The target is a BrnT family toxin from Alphaproteobacteria. Its binding site is a largely hydrophobic patch of beta strands, with exposed backbone available for hydrogen bonds and polar residues around the rim.

Target sequence: MEIEFDPAKDAVNIAKHGVSLSRAADLEILAFIEDDRNEYGEVRYRAWGLIDGKSYCLAFTHRNGAVRAISLRRAHRKEMDRYAPQDQ

The starting design was a helical minibinder of 87 residues: MTKEELLEKIEELFERKARRFFASEEEFEFARWLFEGRVRALRHRAPKSRVPSKMERFLARIFSIVTGGRLTEREVERIVEEVLREL

Computed backbone of the complex, before any changes:
Amino acid sequence: MEIEFDPAKDAVNIAKHGVSLSRAADLEILAFIEDDRNEYGEVRYRAWGLIDGKSYCLAFTHRNGAVRAISLRRAHRKEMDRYAPQDQ
Amino acid sequence: MTKEELLEKIEELFERKARRFFASEEEFEFARWLFEGRVRALRHRAPKSRVPSKMERFLARIFSIVTGGRLTEREVERIVEEVLREL
């Protein structure tokens, strides 16, 4: 699976969240949702998972056979508990 | 079974049992990437003999979301059971 991103958005993501969008390739996915759908049927997804044992949230789309990363940030404990509960 | 062995089995299982439910190769590859991502999140070697319910639910969401609702809930349930039977 090809992972792509806009270099300008990557620079913003690093400045804002301290992590490169390139790390989307390392995400160990625990849960995902369809977050939004535009009028042309393009779907925006949100996934929660782990990178190096730490919780992250990835916003992305899938188009033309590639995953395009939009934003990547640390995930808060409450959202992980809501969307990606791990233990009972 | 190791994670690497499980990932190889999943690639084979998805190609053999899941491909036909997706409208395109691109759609299928996306579904496979999502599921392989979930497998990589497993903390230890493969689960004992039975796939956890969280993994079953994740696979059901893949079929439901990625096919864009072309499959009914009953069809999704049946497909997930079929795929997981060989894991």

Its second and third helices lay across the target's Ile29 to Phe32 stretch and reached target Tyr45, Phe60 and Val67. All structures and binding effects described here were computed, and however believable, none was measured. Each mutant was made from, and compared with, the best design so far, called the reference. Substitutions always refer to the binder.

The first mutant combined Arg38Gly, Arg43Gly, Lys54Arg and Ile62Leu. Arg38 had touched target Leu30, Lys54 the backbone of target Pro85, and Ile62 target Phe32, while Arg43 had no regular partner. The predicted effect was strongly negative. No reliable binding arrangement emerged, leaving no contacts to explain why.

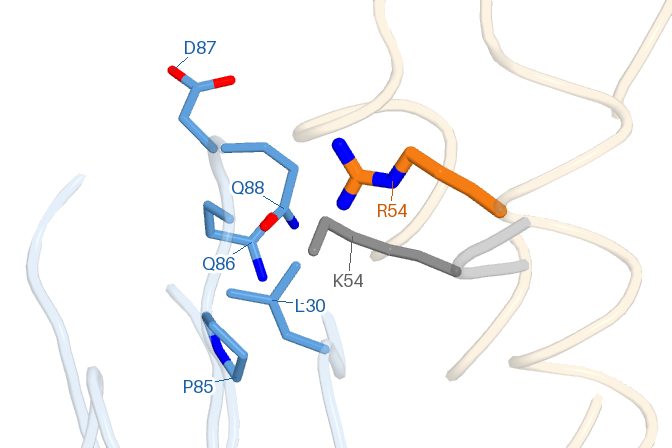
Lys54Arg overlaid on the reference pose near target Pro85 and Asp87, with the old side chain gray, the new one orange and target residues blue. Dashes in these pictures mark polar contacts in a single prediction; only those that persist from model to model count as bonds in the text.

Glu29Asp, Leu34Lys, Ala41Glu and Phe58Tyr came next. Glu29 had grazed target Met1, Leu34 had met target Phe32, Ala41 target Glu28 and Leu30, and Phe58 target residues 29 to 32. The set was expected to hurt badly, and the binder could not be placed with confidence. Burying lysine and setting glutamate beside another glutamate were both plausible costs.

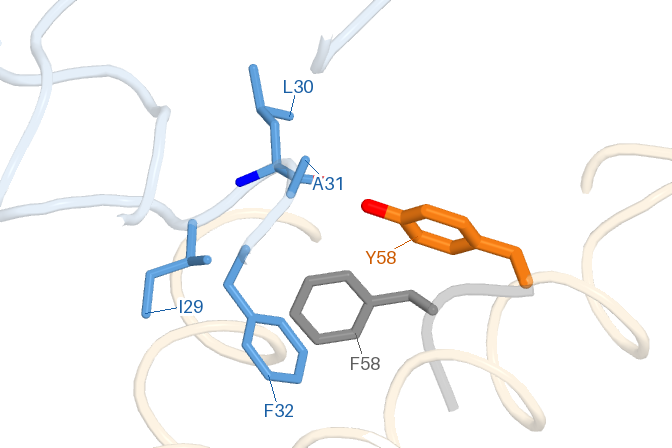
Phe58Tyr on the reference pose, beside target Ile29 to Phe32.

Another mutant carried Glu26Ser, Leu34Asn, Phe58His and Ile62Arg. Glu26 had rested against target Gly65, and the other three had surrounded target Phe32. It was far inferior by the score, with no convincing complex. Polar replacements probably spoiled the hydrophobic enclosure of that ring.

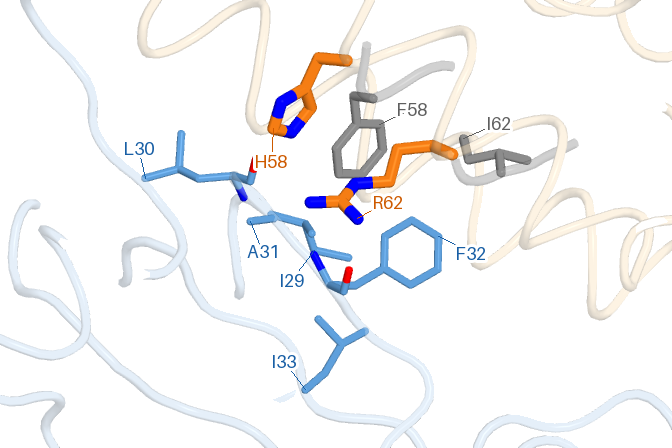
Phe58His and Ile62Arg on the reference pose, with target Ile29 to Ile33.

Arg38Val and Arg43Lys replaced one arginine lying against target Leu30 and another without a stable contact. The predicted effect was negative. The binder shifted: Val38 met target Phe32 and binder Trp33 gained contacts, but binder Gly37 lost its backbone hydrogen bond to target Ile29, and binder Phe30 left target Tyr45. The losses apparently outweighed the gains.

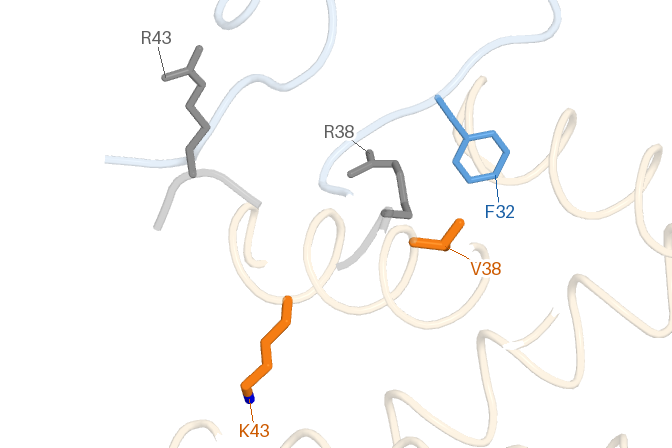
Arg38Val and Arg43Lys near target Phe32, with the old binder overlaid on the new pose.

Gly37Tyr and Ile65Phe changed the glycine bonded to target Ile29 and the isoleucine touching target Phe32 and Tyr45. The pair was expected to hurt greatly. The binding mode became uncertain, perhaps because one or both rings were too bulky to fit.

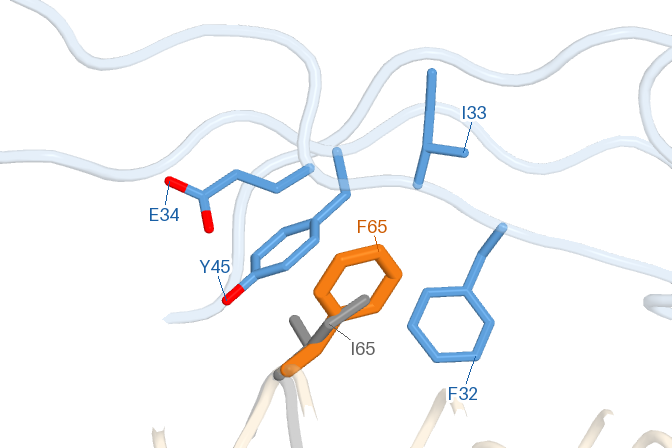
Ile65Phe with target Phe32, Glu34 and Tyr45.

Trp33Val was paired with Arg38Met. Trp33 had nestled among target Met1, Ile29, Phe60 and Val67, and Arg38 against target Leu30. By the score this mutant was much inferior, and it lacked a dependable pose. Valine likely could not fill the space of the broad indole ring, although its effect was not isolated.

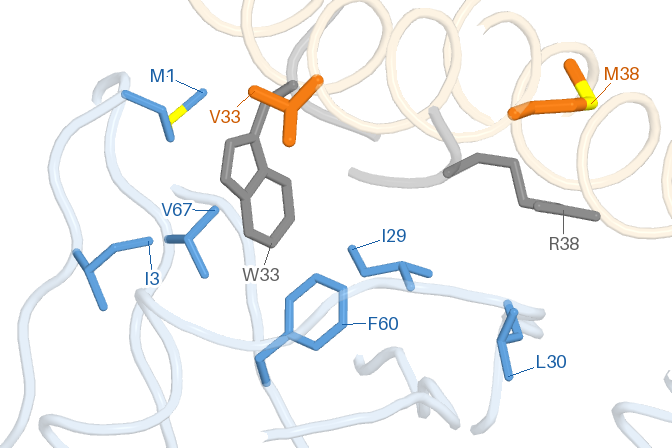
Trp33Val and Arg38Met on the reference pose, near target Ile29, Leu30 and Phe60.

Arg38Gly and Ile62Leu were then tried as a pair, at the contacts with target Leu30 and Phe32 respectively. The predicted effect was sharply negative, with no trustworthy placement. Half of the first mutant's substitutions thus sufficed for a large loss, possibly because leucine's different branching fitted target Phe32 poorly.

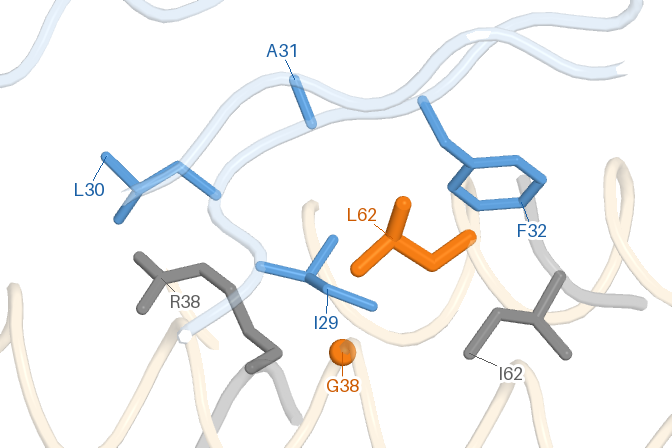
Arg38Gly and Ile62Leu on the reference pose, along target Ile29 to Phe32.

Glu26Asp, Leu34Tyr, Lys54Ile and Ile62Leu altered residues that had contacted target Gly65, Phe32, Pro85 and again Phe32. This combination was far inferior by the score. Asp26 hydrogen-bonded to the backbone of target Gly65, Tyr34 reached target Phe32 and Phe60, and Ile54 met target Gln88. However, Leu62 only brushed target Phe32, and binder Phe58 and Arg61 lost packing along the same strand. A looser third helix may have cost more than the new contacts supplied.

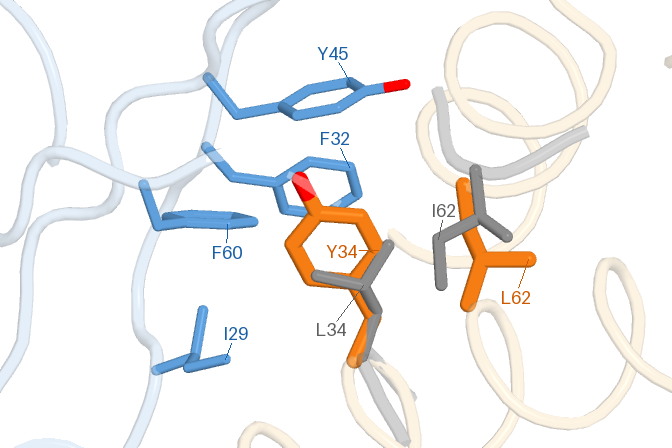
Leu34Tyr and Ile62Leu among target Phe32, Tyr45 and Phe60.

Glu29Val and Trp33Ile changed a marginal contact with target Met1 and the ring lodged by target Ile29 and Phe60. They were expected to hurt severely, and no clear complex was modelled. As with valine, a short branched residue at position 33 probably left a cavity.

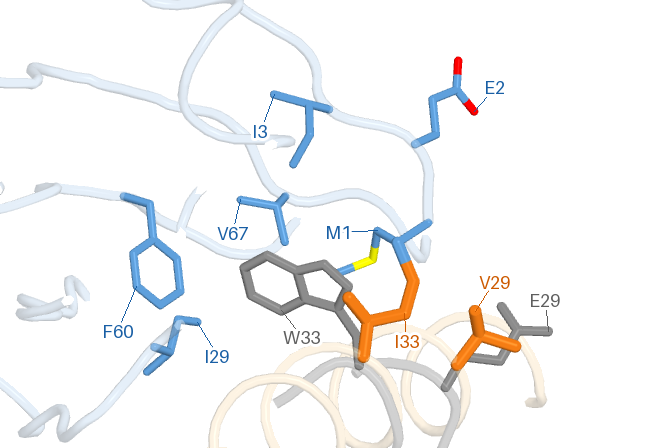
Trp33Ile and Glu29Val near target Met1, Ile29, Phe60 and Val67.

Glu26Val, Phe30Ile, Arg40Leu and Ile65Tyr were introduced together. Phe30 had sat among target Tyr45, Phe60, His62 and Val67. Glu26 had touched target Gly65, Arg40 had skimmed target Glu28, and Ile65 had bridged target Phe32 and Tyr45. The predicted effect was heavily negative, and the pose was unresolved. Two new beta-branched residues, which helices accommodate less readily, or crowding at position 65 could have been responsible.

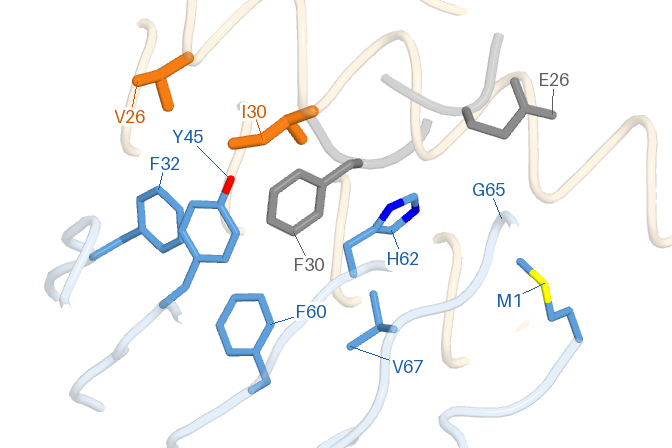
Phe30Ile and Glu26Val with target Tyr45, His62 and Gly65.

Arg38Phe and Ala41Tyr put rings at two positions facing target Leu30, with Ala41 also touching target Glu28. The mutant was inferior by the score. In a shifted pose, Phe38 met target Phe32 and Tyr41 met target Leu30 and Ala31, while binder Gly37 and Phe58 lost their holds on target Ile29. The added bulk seemingly displaced the helix from the strand.

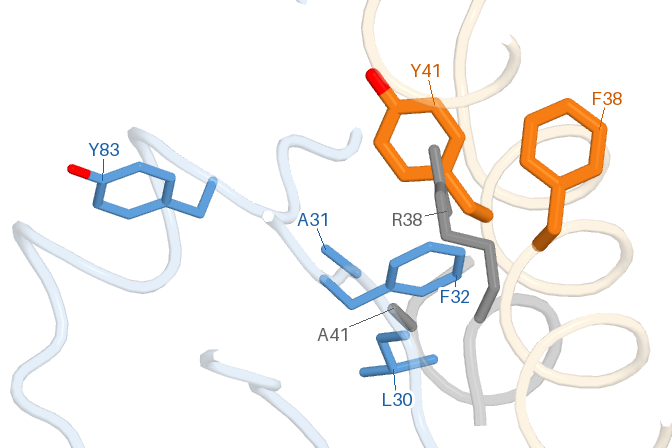
Ala41Tyr and Arg38Phe by target Leu30 to Phe32, with the old binder overlaid on the new pose.

Lys54His and Phe58Met replaced the hydrogen-bond donor to target Pro85 and the ring spanning target Ile29 to Phe32. They were expected to hurt considerably. No secure pose was found, and flexible methionine may have been a poor stand-in for a flat ring.

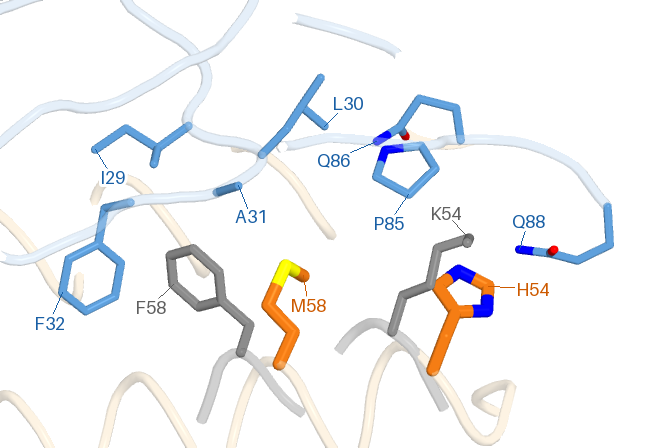
Phe58Met and Lys54His on the reference pose, near target Ile29, Phe32 and Pro85.

Phe30Val shrank the residue beside target Tyr45 and His62, while Ile62Trp enlarged a neighbor of target Phe32. The predicted effect was very negative, leaving the binder's position in doubt. Too little reach at position 30 or too much bulk at 62 could explain it.

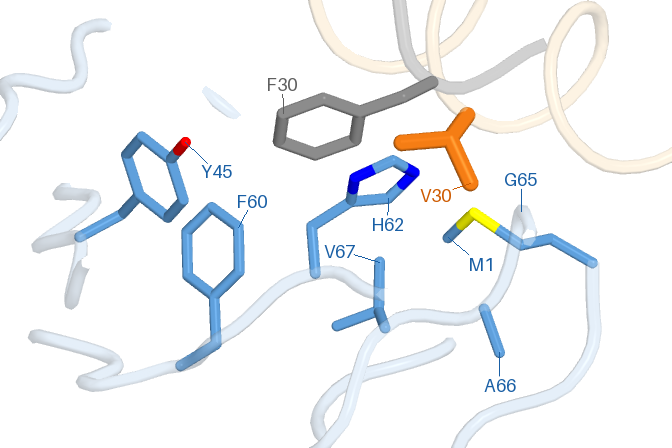
Phe30Val amid target Tyr45, Phe60, His62 and Val67.

Phe30His, Trp33Ala, Lys54Tyr and Arg61Ile changed both rings contacting target Phe60 and Val67, plus the side chains bonded to the backbone of target Pro85 and Phe32. The result was greatly inferior by the score and had no settled pose. Losing hydrophobic burial and hydrogen bonds together presumably left too little support.

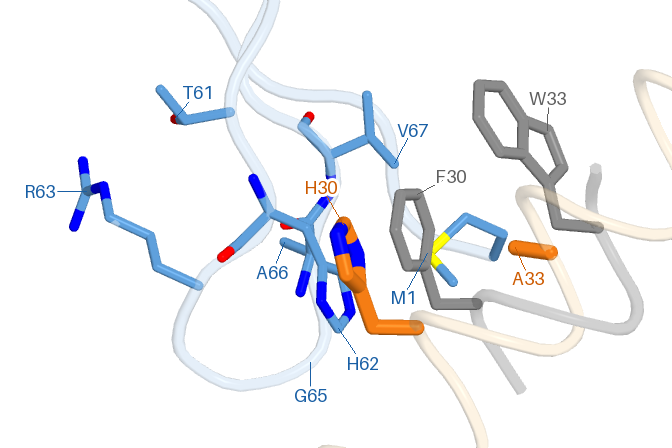
Phe30His and Trp33Ala on the reference pose, by target Met1, His62 and Val67.

Gly37Gln and Ile65Val revisited the backbone partner of target Ile29 and the residue bridging target Phe32 and Tyr45. The pair was expected to help, and this mutant became the reference. Gln37 lay against target Ile29 in place of the backbone bond, and Val65 kept both partners. Binder Glu26 gained packing with target His62 and hydrogen bonds to the backbone of target Asn64 and Gly65. A closer fit at that loop may explain the gain, which cannot be assigned to either substitution alone.

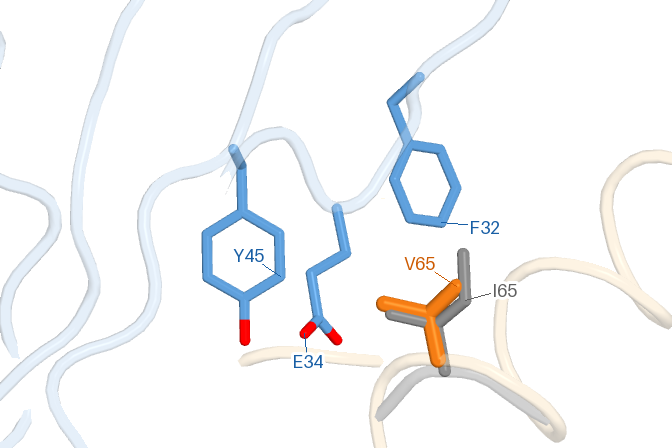
Ile65Val beside target Phe32, Glu34 and Tyr45.

On this background, Phe58Val and Ile62Trp redistributed bulk between two residues touching target Phe32. The predicted effect was strongly negative, and no credible pose remained. Tryptophan at position 62 probably crowded the site without replacing the ring lost at 58.

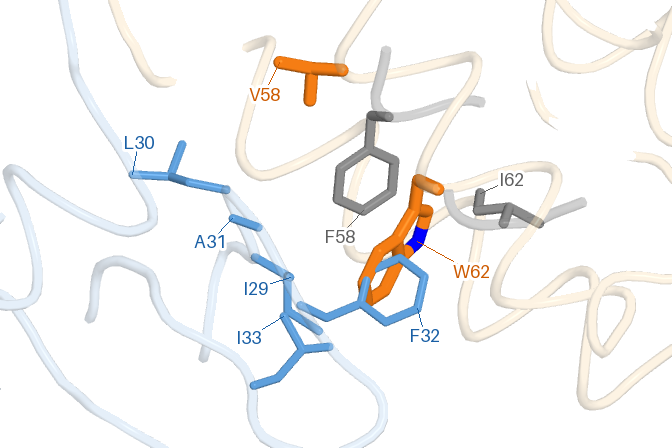
Phe58Val and Ile62Trp on the reference pose, along target Ile29 to Ile33.

Arg40Ala was combined with Ile62Met. In this reference, Arg40 leaned on target Glu28 and hydrogen-bonded to the backbone of target Ala25, Asp26 and Leu27, while Ile62 touched target Phe32. The mutant was far inferior by the score. Met62 still reached target Phe32, but Ala40 had no lasting contact. The lost hydrogen bonds were the likelier cause, though methionine may also have fitted less well.

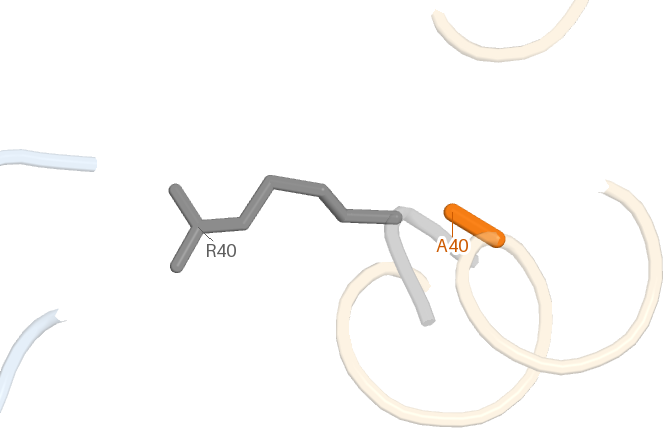
Arg40Ala with the old binder overlaid on the new pose and no target residue near enough to draw.

Phe30Leu, Gln37Gly, Arg38Gly and Arg57Thr followed. Phe30 had contacted target Met1, Tyr45, Phe60, His62 and Val67, Gln37 target Ile29, and Arg38 target Leu30, while Arg57 had no consistent partner. The predicted effect was positive, making this the new reference. Binder Leu30 retained target Tyr45 and His62, Gly37 regained its backbone bond to target Ile29, and Gly38 just grazed that residue. Binder Phe58 lost some packing, but binder Arg45 and Arg50 formed salt bridges with target Glu28 and Asp87, respectively. These polar gains may have driven the improvement. Arg38Gly was tolerated here, which cast more suspicion on its earlier companion Ile62Leu, although the background differed.

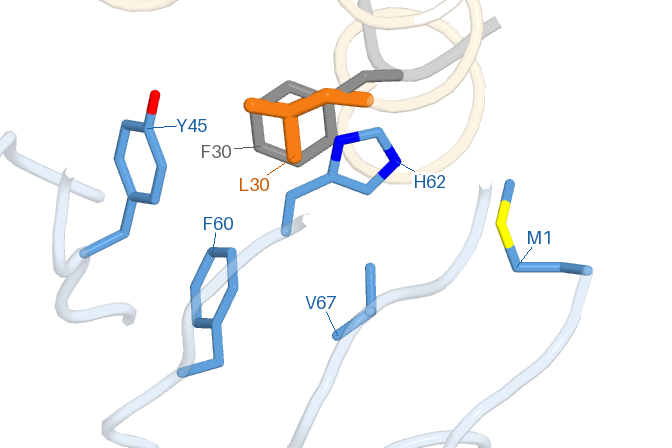
Phe30Leu among target Tyr45, Phe60, His62 and Val67.

Leu34Lys and Val65Tyr changed two neighbors of target Phe32, the latter also touching target Tyr45. They were expected to hurt substantially, and the complex could not be modelled reliably. A buried charge, an oversized ring or both were the likely causes.

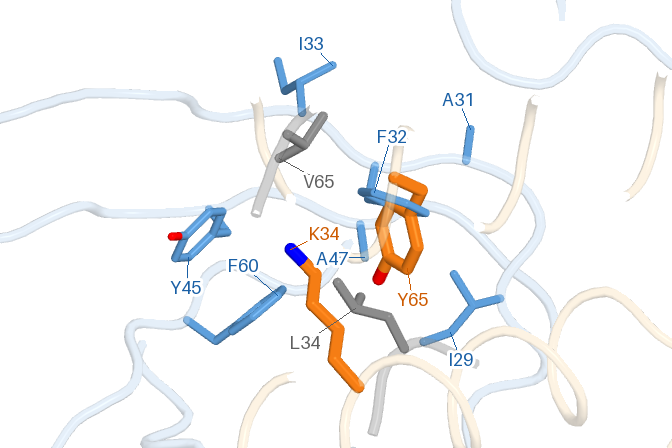
Val65Tyr and Leu34Lys on the reference pose, near target Phe32, Tyr45 and Phe60.

The best design overall carried Phe30Leu, Arg38Gly, Arg57Thr and Ile65Val, with position 37 back at glycine. By the score it was far superior to the start, and its interface was predicted with confidence.

Its sequence: MTKEELLEKIEELFERKARRFFASEEEFELARWLFEGGVRALRHRAPKSRVPSKMETFLARIFSVVTGGRLTEREVERIVEEVLREL

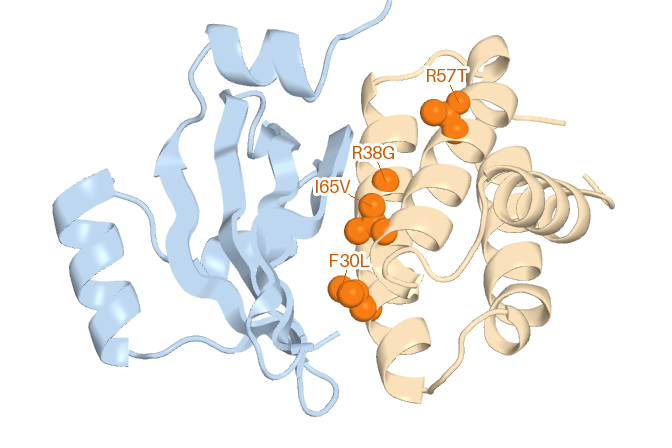
The whole final complex, with the target pale blue, the binder pale orange and side chains that differ from the start as orange spheres.

For this target, the predictions favored a closely fitted hydrophobic center. Binder Trp33 filled the pocket around target Ile29, Leu58, Phe60 and Val67, while binder Leu34, Phe58, Ile62 and a compact Val65 enclosed target Phe32. Binder position 30 accepted leucine or phenylalanine against target Tyr45 and His62. Small residues at binder positions 37, 38 and 41 suited the close approach to the strand, although glutamine also served at 37.

Around that center, the predictions favored polar side chains: binder Glu26, Arg40 and Arg61 bonding to target backbone, His44 and Arg45 engaging target Glu28, and Arg50 and Lys54 pairing with target Asp87. Because substitutions always came in groups, the warnings are inferences. The predictions argued against shrinking binder Trp33, replacing Phe58 or Ile62, or removing Arg40, and against beta-branched residues at 30, polar or charged residues at 34, and aromatic bulk at 37, 38, 41 or 65.